# Editing a minibinder against a dinitrogenase iron-molybdenum cofactor protein

A phenylalanine on one of the target's helices is the only aromatic residue in a site made largely of aliphatic side chains, mixed with charged and polar ones. The target is a dinitrogenase iron-molybdenum cofactor protein, possibly a single domain of it. The binder has 63 residues and meets it with two helices and the loop between them.

Target sequence: MIKMSTKKIAFPGTVEGLNGELVGHFGHTPTFLTIEYDENTKAVITVEVIQNSPHEQGGCMTPVMLLKNNGVSEVVVGGIGQRPLMGFIQVGIEPYRGIQGTIKQNFEAFKQNLLKKLSQATCQH

Starting binder: NLSPEEALREFYREKRRRFMEMVERTGIGEGRSDAEIERFFRSYLDAFEDERRELEAAAAAAQ

Predicted complex (target, then binder):
């Protein structure tokens, strides 16, 4: 059996999904939209919504750990504080700077390698 | 062994099935009208547009 190499990228958003705007405040987003895709072809495998609610999370879990526990390896953010940014890097989630627009526009930009990695930005002014 | 046209029909059927399962599991449809849920489905379906276009091209080539 041929194994697929997949990755999962997360976007802070709303229930509007891909056609909704990327939510600018990472820590206050009501949901994350996740897209699982083939690493080589970029073909979309699954799309899921993760509720960012204290009742759904069982209390004290941070959004960084929520995404890690859901198998997320990449995240696109508009605005993010330094503490959650460092948290993503520490758990192996690659953070990217989003563009103003919809989640769909941000995913297309990501697939074209047009989004800058924020992990490298901590070393550049 | 599906024909290109059958594969395209199965694509829509499977995506709707998966979407509705997600709606039920996550509760994102609570308090939403049927029209809103259909809009969310169209948004969800747009994530798979490359797959859809490949299937459409295969169906067109088989004509």
């Amino acid at each position: 059996m041929i194994k697929m190499s997949t990755k999962k990228i997360a976007f802070p958003g709303t229930v509007e999904g891909l056609n909704g705007e990327l939510v600018g405040h990472f820590g206050h987003t009501p949901t994350f939209l996740t897209i699982e895709y083939d690493e080589n072809t970029k073909a979309v495998i699954t799309v899921e919504v993760i509720q960012n609610s204290p009742h759904e999370q069982g209390g004290c879990m941070t959004p960084v750990m929520l995404l890690k526990n859901n198998g997320v390896s990449e995240v696109v953010v508009g605005g993010i504080g330094q503490r959650p940014l460092m948290g993503f890097i520490q758990v192996g989630i690659e953070p990217y700077r989003g563009i103003q627009g919809t989640i769909k526009q941000n995913f297309e930009a990501f697939k074209q390698n047009l989004l800058k990695k924020l992990s490298q930005a901590t070393c550049q002014h | 062994n599906l024909s290109p046209e059958e594969a395209l029909r199965e694509f829509y059927r499977e995506k709707r099935r998966r979407f509705m399962e997600m709606v039920e599991r996550t509760g994102i449809g609570e308090g939403r009208s049927d029209a809103e849920i259909e809009r969310f489905f169209r948004s969800y379906l747009d994530a798979f547009e490359d797959e859809r276009r490949e299937l459409e091209a295969a169906a067109a080539a088989a004509q």

Every structure and every effect on binding described here is a computer prediction, not a measurement.

## Round 1: Arg32 to Pro

What happens when Arg32, in the binder's loop, becomes Pro? The edit is predicted to be very harmful, and the starting sequence remains the working design. Arg32 only grazes the target's Val15, yet with proline the binder cannot be placed reliably. So slight a contact does not explain the result, although proline may restrict the loop's shape, and it also removes a positive charge.

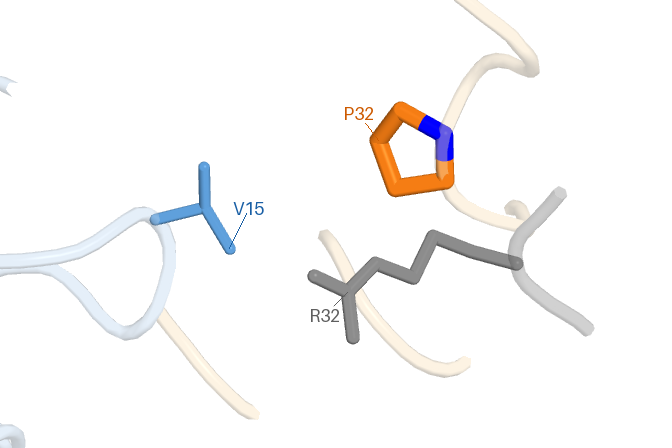
Arg32 to Pro, overlaid on the earlier pose near the target's Val15, with the old side chain gray, the new one orange and the target blue. Throughout, dashed lines are the polar contacts of just the one model drawn; the discussion ignores those that don't recur across predictions.

## Round 2: Phe48 to His

How does the binder fare with Phe48 to His, in its second helix? The predicted loss is large, so Phe48 stays. Phenylalanine rests against the target's Val44 and Val47, whereas the histidine variant has no dependable modelled position. A smaller, polar ring is probably a poor partner for these nonpolar valines.

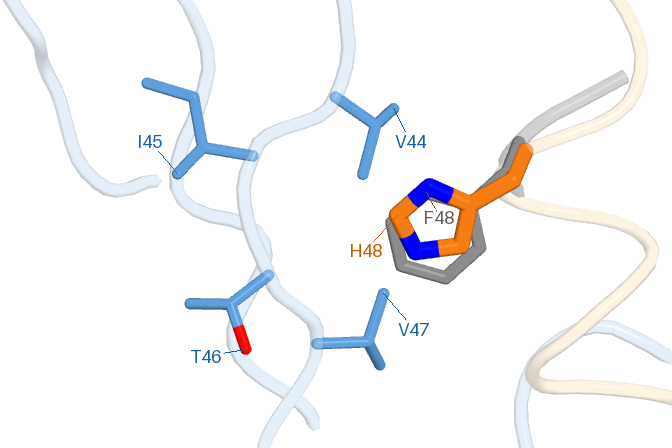
Phe48 to His, beside the target's Val44, Ile45, Thr46 and Val47.

## Round 3: Ala47 to Trp

What does Ala47 to Trp do in the same helix? It brings a predicted gain, and this variant becomes the working design. Alanine touches only the target's Leu18. Tryptophan hydrogen-bonds to the Leu18 backbone and lies against the target's Leu33, Ile35, Val44, Val47, Ile103, Lys104 and Phe107. Its broad ring appears to fill a mostly hydrophobic hollow that a methyl group leaves empty.

Elsewhere, the binder's Arg32 gains a salt bridge to the target's Glu16, while the binder's Ser43 gives up hydrogen bonds to the target backbone.

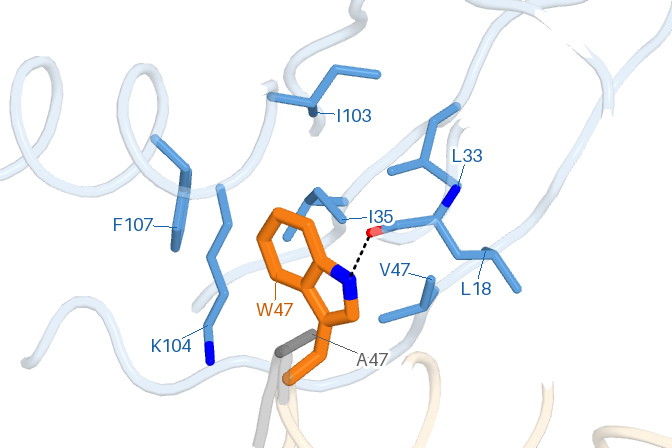
Ala47 to Trp, among the target's Leu18, Leu33, Ile35, Val47, Ile103, Lys104 and Phe107.

## Round 4: Glu49 to Tyr

What follows from Glu49 to Tyr, also in the second helix? The variant is inferior by the score and is set aside. In the working design, glutamate makes only glancing contact with the target's Lys104, and tyrosine finds no lasting partner. The edit may trade a soluble, helix-friendly residue for a ring with nothing to cover.

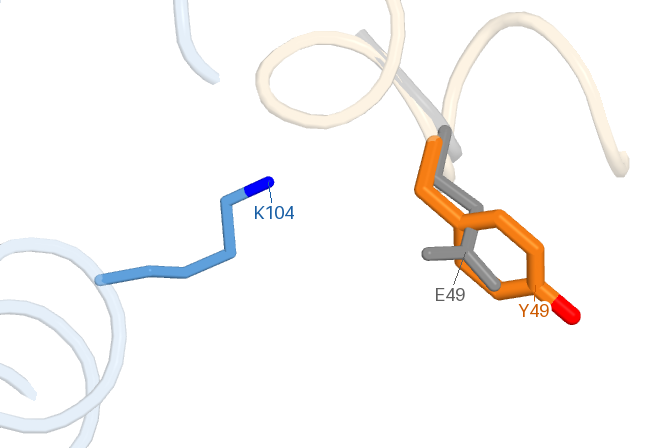
Glu49 to Tyr, near the target's Lys104.

## Round 5: Ile28 to Phe

How does the binder's loop respond to Ile28 to Phe? The design is predicted to bind much more tightly, and Phe28 joins Trp47 in the working design. Isoleucine contacts the target's Val15, while phenylalanine covers both Val15 and Glu16. The binder's Met22 and Phe40 also come to rest on Val15, and Phe40 reaches the target's Asn19. The ring plausibly completes a nonpolar cluster around that valine.

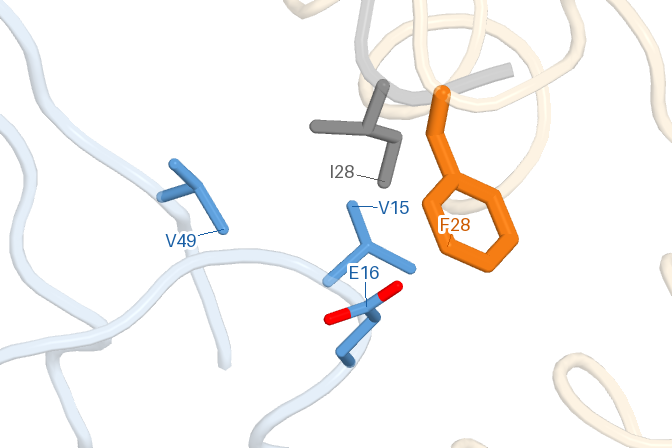
Ile28 to Phe, with the target's Val15, Glu16 and Val49.

## Round 6: Glu49 to Asp

What is the effect of Glu49 to Asp, which shortens an acid in the second helix? The modelled interface deteriorates sharply, and Glu49 is kept. Aspartate turns a marginal contact with the target's Lys104 into a salt bridge, but the binder's first helix loses contacts with the target's Val15 and Val49. Aspartate, like tyrosine, favors helices less than glutamate does, which may matter more than the new charge pair.

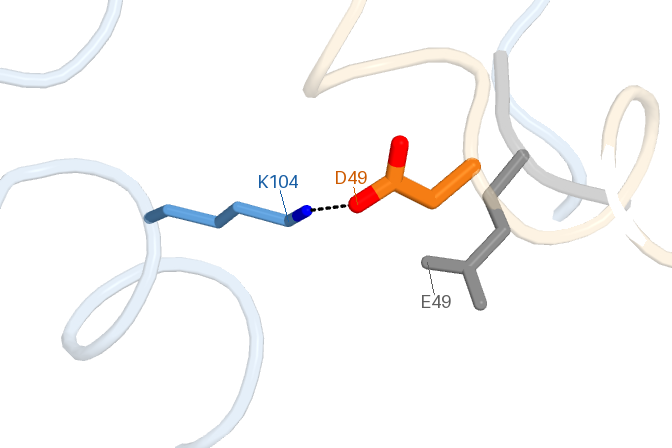
Glu49 to Asp, beside the target's Lys104.

## Round 7: Asp46 to Leu

Where does Asp46 to Leu, in the second helix, leave the design? It is predicted to bind more weakly, so the edit is dropped. Asp46 is linked to the target's Lys104 by a hydrogen bond involving the backbone, while leucine hardly reaches that residue. An acid probably suits the lysine's surroundings better than a hydrophobic side chain with little to bury itself against.

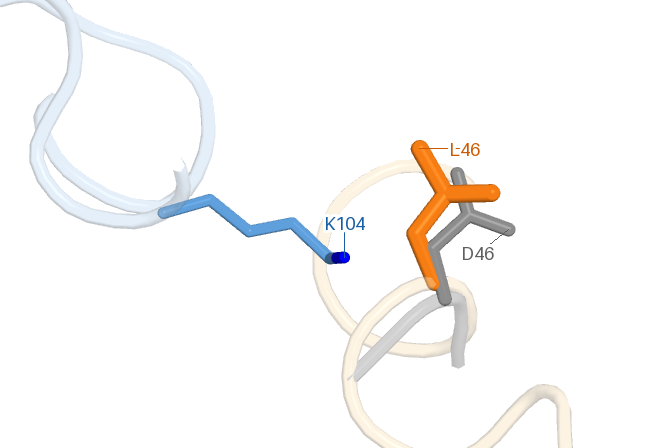
Asp46 to Leu, next to the target's Lys104.

## Round 8: Thr26 to Asn

What comes of Thr26 to Asn, in the binder's first helix? The result is a large predicted loss, and threonine stays. Thr26 sits against the target's Val15 and Val49. Asparagine keeps Val49 and hydrogen-bonds to the target's Gln51, but it loses Val15, as does the binder's Phe40. Threonine's methyl group seems to be worth more between these valines than an added polar bond.

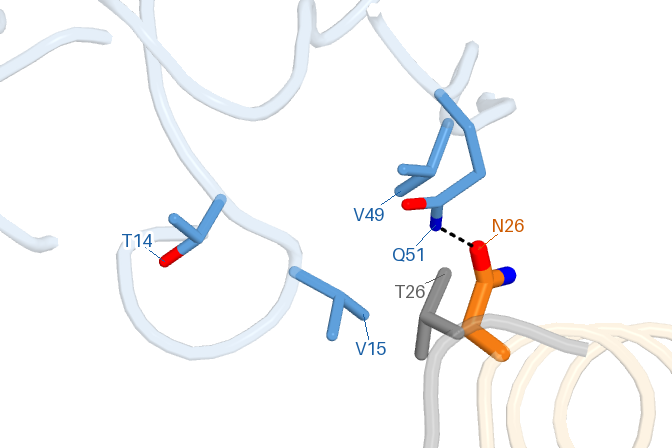
Thr26 to Asn, with the target's Thr14, Val15, Val49 and Gln51.

## Round 9: Tyr44 to Phe

What happens when Tyr44 to Phe removes a hydroxyl from the second helix? The variant is far inferior by the score and is discarded. Tyrosine spans the target's Leu18 and Val47, but phenylalanine retains only Val47. The binder's Phe19 also parts from Leu18, and its Met22 from the target's Val15. The hydroxyl has no modelled hydrogen bond to the target, so it may instead help position the ring and its neighbors.

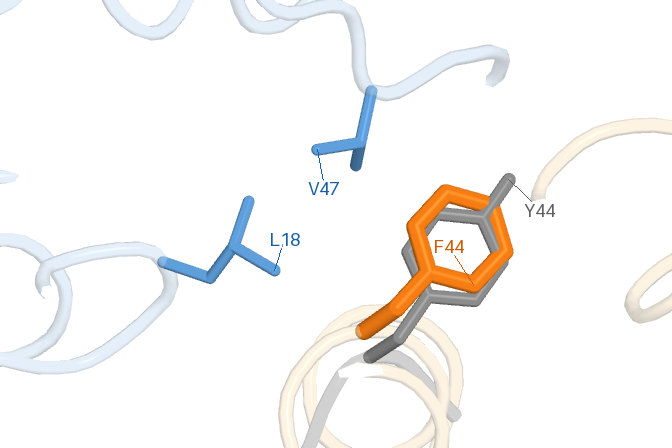
Tyr44 to Phe, by the target's Leu18 and Val47.

## Round 10: Tyr44 to Trp

And what of a larger ring there, with Tyr44 to Trp? This is predicted to be very harmful, and Tyr44 remains. Tryptophan keeps contact with the target's Val47 and hydrogen-bonds to its backbone, but no longer touches Leu18. The binder's first helix loses contacts with the target's Val15, Glu48 and Val49. Both replacements give up Leu18, suggesting that tyrosine's particular shape matters.

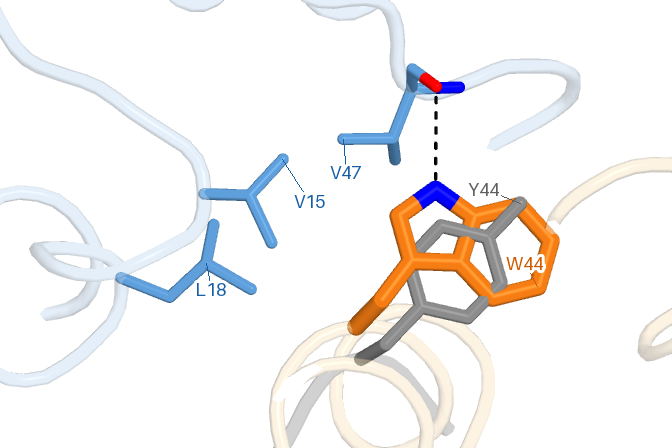
Tyr44 to Trp, with the target's Val15, Leu18 and Val47.

## Round 11: Arg18 to Lys

How does Arg18 to Lys, in the binder's first helix, turn out? It is predicted to be harmless, with no clear gain, so the working design keeps arginine. Arg18 forms a salt bridge with the target's Glu48, while lysine has no persistent target contact. That bridge therefore looks dispensable, at least while a long, positive side chain remains.

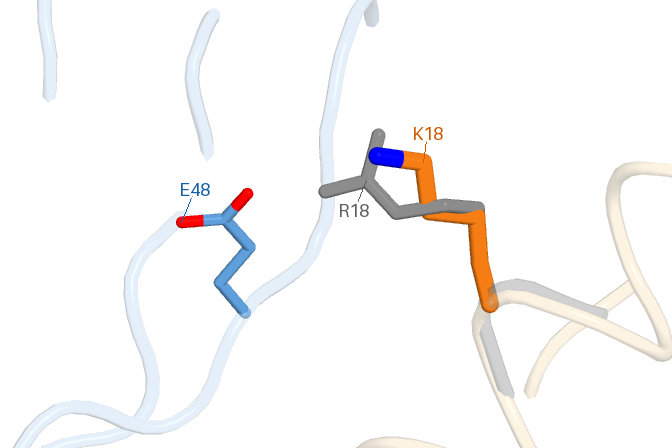
Arg18 to Lys, near the target's Glu48.

## Round 12: Arg32 to Met

What does Arg32 to Met do in the loop? The binder is predicted to bind much more weakly, and the edit is not kept. In the working design, Arg32 pairs with the target's Glu16, whereas uncharged methionine settles on nothing in the target. The lost salt bridge is the likely cause, since methionine supplies length and flexibility but cannot complement an acid.

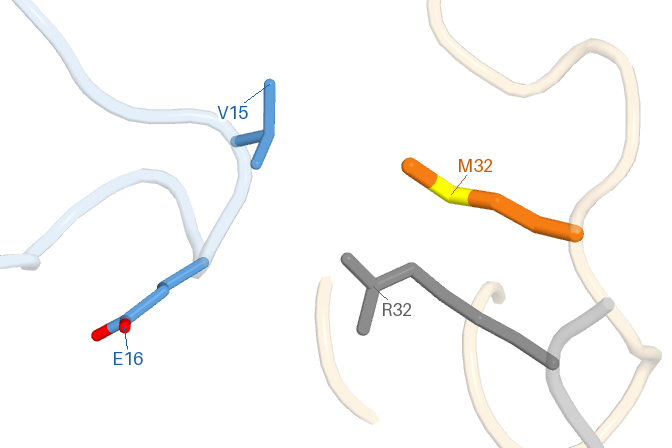
Arg32 to Met, beside the target's Val15 and Glu16.

## Round 13: Arg18 to Ser

What about Arg18 to Ser, in the first helix? The modelled interface deteriorates greatly, so arginine stays. Serine loses the bridge to the target's Glu48, and neighboring binder residues lose contacts with the target's Val15 and Val49. Lysine lacks that bridge too, at no predicted cost, so the explanation probably lies in length, positive charge or helix stability, all of which lysine preserves.

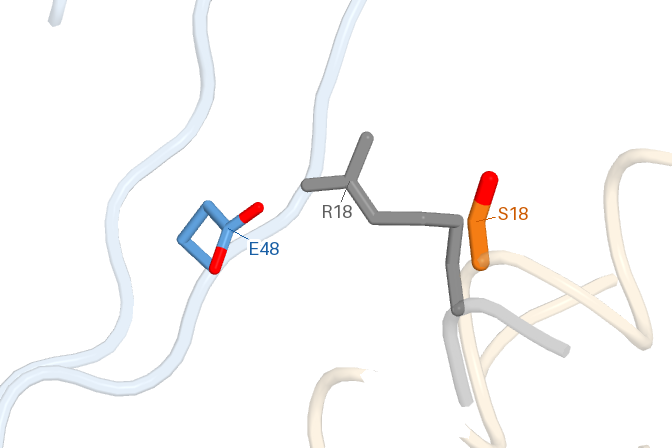
Arg18 to Ser, with the target's Glu48.

## Round 14: Phe28 to Tyr

What happens when Phe28 to Tyr adds a hydroxyl in the loop? A large loss is predicted, and Phe28 is retained. Tyrosine still meets the target's Val15 but leaves Glu16, and the binder's Phe19 and Tyr44 both come away from the target's Leu18. The hydroxyl may be too bulky or too polar for this closely packed spot.

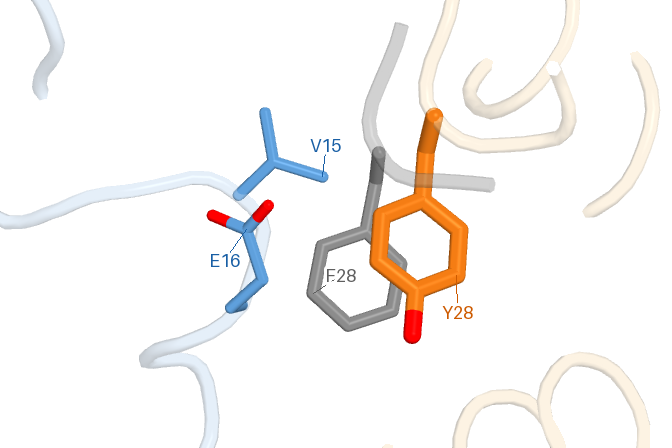
Phe28 to Tyr, next to the target's Val15 and Glu16.

## Round 15: Phe19 to Ala

How does the design fare with Phe19 to Ala, in its first helix? It is far inferior by the score, leaving the working design unchanged. Phenylalanine leans on the target's Leu18, while alanine makes no stable target contact. The binder's Phe40 shifts from the target's Glu16 and Asn19 onto Leu18, which suggests repacking around the gap left by the ring.

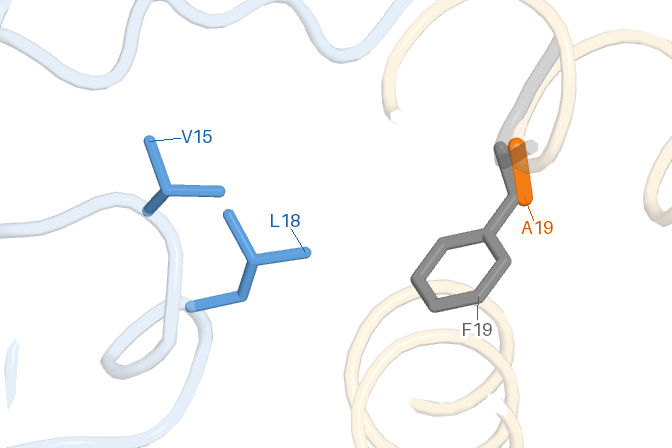
Phe19 to Ala, near the target's Val15 and Leu18.

## Round 16: Phe48 to Ile

What results from Phe48 to Ile, in the second helix? The edit is predicted to be very harmful and is left out. Phe48 lies across the target's Val44, Thr46 and Val47, but with isoleucine the binder's placement becomes uncertain. Taken with histidine, this suggests that the position needs a side chain that is both broad and nonpolar.

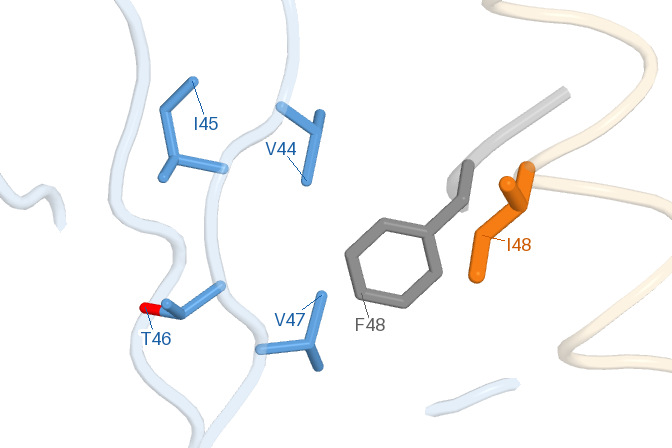
Phe48 to Ile, overlaid on the earlier pose beside the target's Val44, Ile45, Thr46 and Val47.

## Round 17: Trp47 to Leu

What is the effect of Trp47 to Leu, in the same helix? The variant is predicted to bind far more weakly, so tryptophan stays. Leucine still touches the target's Ile35, Val47 and Lys104, but misses Ile103 and Phe107 and loses the hydrogen bond to the Leu18 backbone. Like alanine, it lacks the reach and the ring NH that appear to suit this hollow.

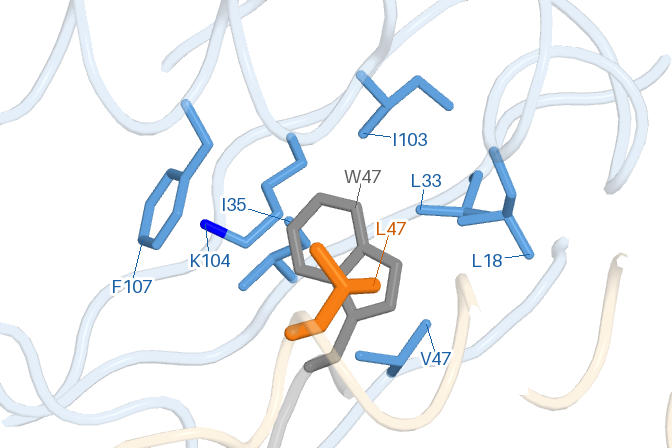
Trp47 to Leu, among the target's Leu18, Leu33, Ile35, Val47, Ile103, Lys104 and Phe107.

## The design with Ala47 to Trp and Ile28 to Phe

The best design overall carries Ala47 to Trp and Ile28 to Phe. It is far superior to the starting binder by the score, and its interface is modelled with confidence.

Final binder: NLSPEEALREFYREKRRRFMEMVERTGFGEGRSDAEIERFFRSYLDWFEDERRELEAAAAAAQ

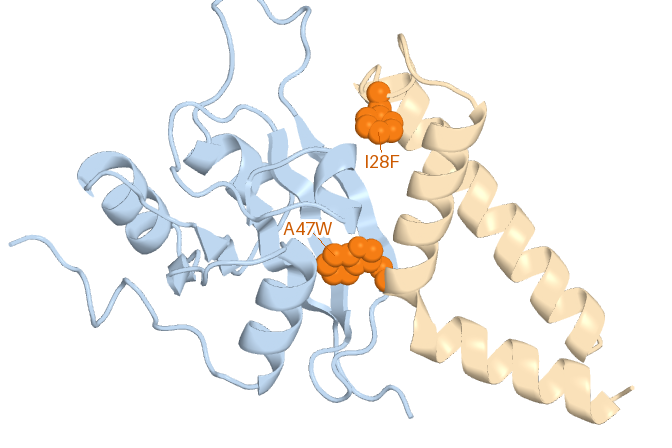
The whole final complex, with the target pale blue, the binder pale orange and the edited side chains, Phe28 and Trp47, as orange spheres.

## What this target wants from a binder

The predictions favor an interface built on closely fitted aromatic side chains. In the binder's second helix, Trp47 reaches toward the target's Ile103 and Phe107 while bonding to the Leu18 backbone. Beside it, Phe48 covers the target's Val44, Thr46 and Val47. The binder's Tyr44 and Phe19 share the target's Leu18, and its Phe28 gathers with Met22, Thr26 and Phe40 around the target's Val15.

Among the binder's charged positions, the predictions favor Arg32 opposite the target's Glu16, Asp46 and Glu49 near the target's Lys104, and a long, positive side chain, Arg or Lys, at position 18.

They disfavor shrinking the rings at binder positions 19, 47 and 48, making positions 28 or 48 more polar, swapping Tyr44 for Phe or Trp, and putting Pro or Met at position 32. They also argue against buying a new hydrogen bond or salt bridge at the expense of packing on the target's Val15, Leu18 and Val49, as Asn26, Trp44 and Asp49 each do in the binder.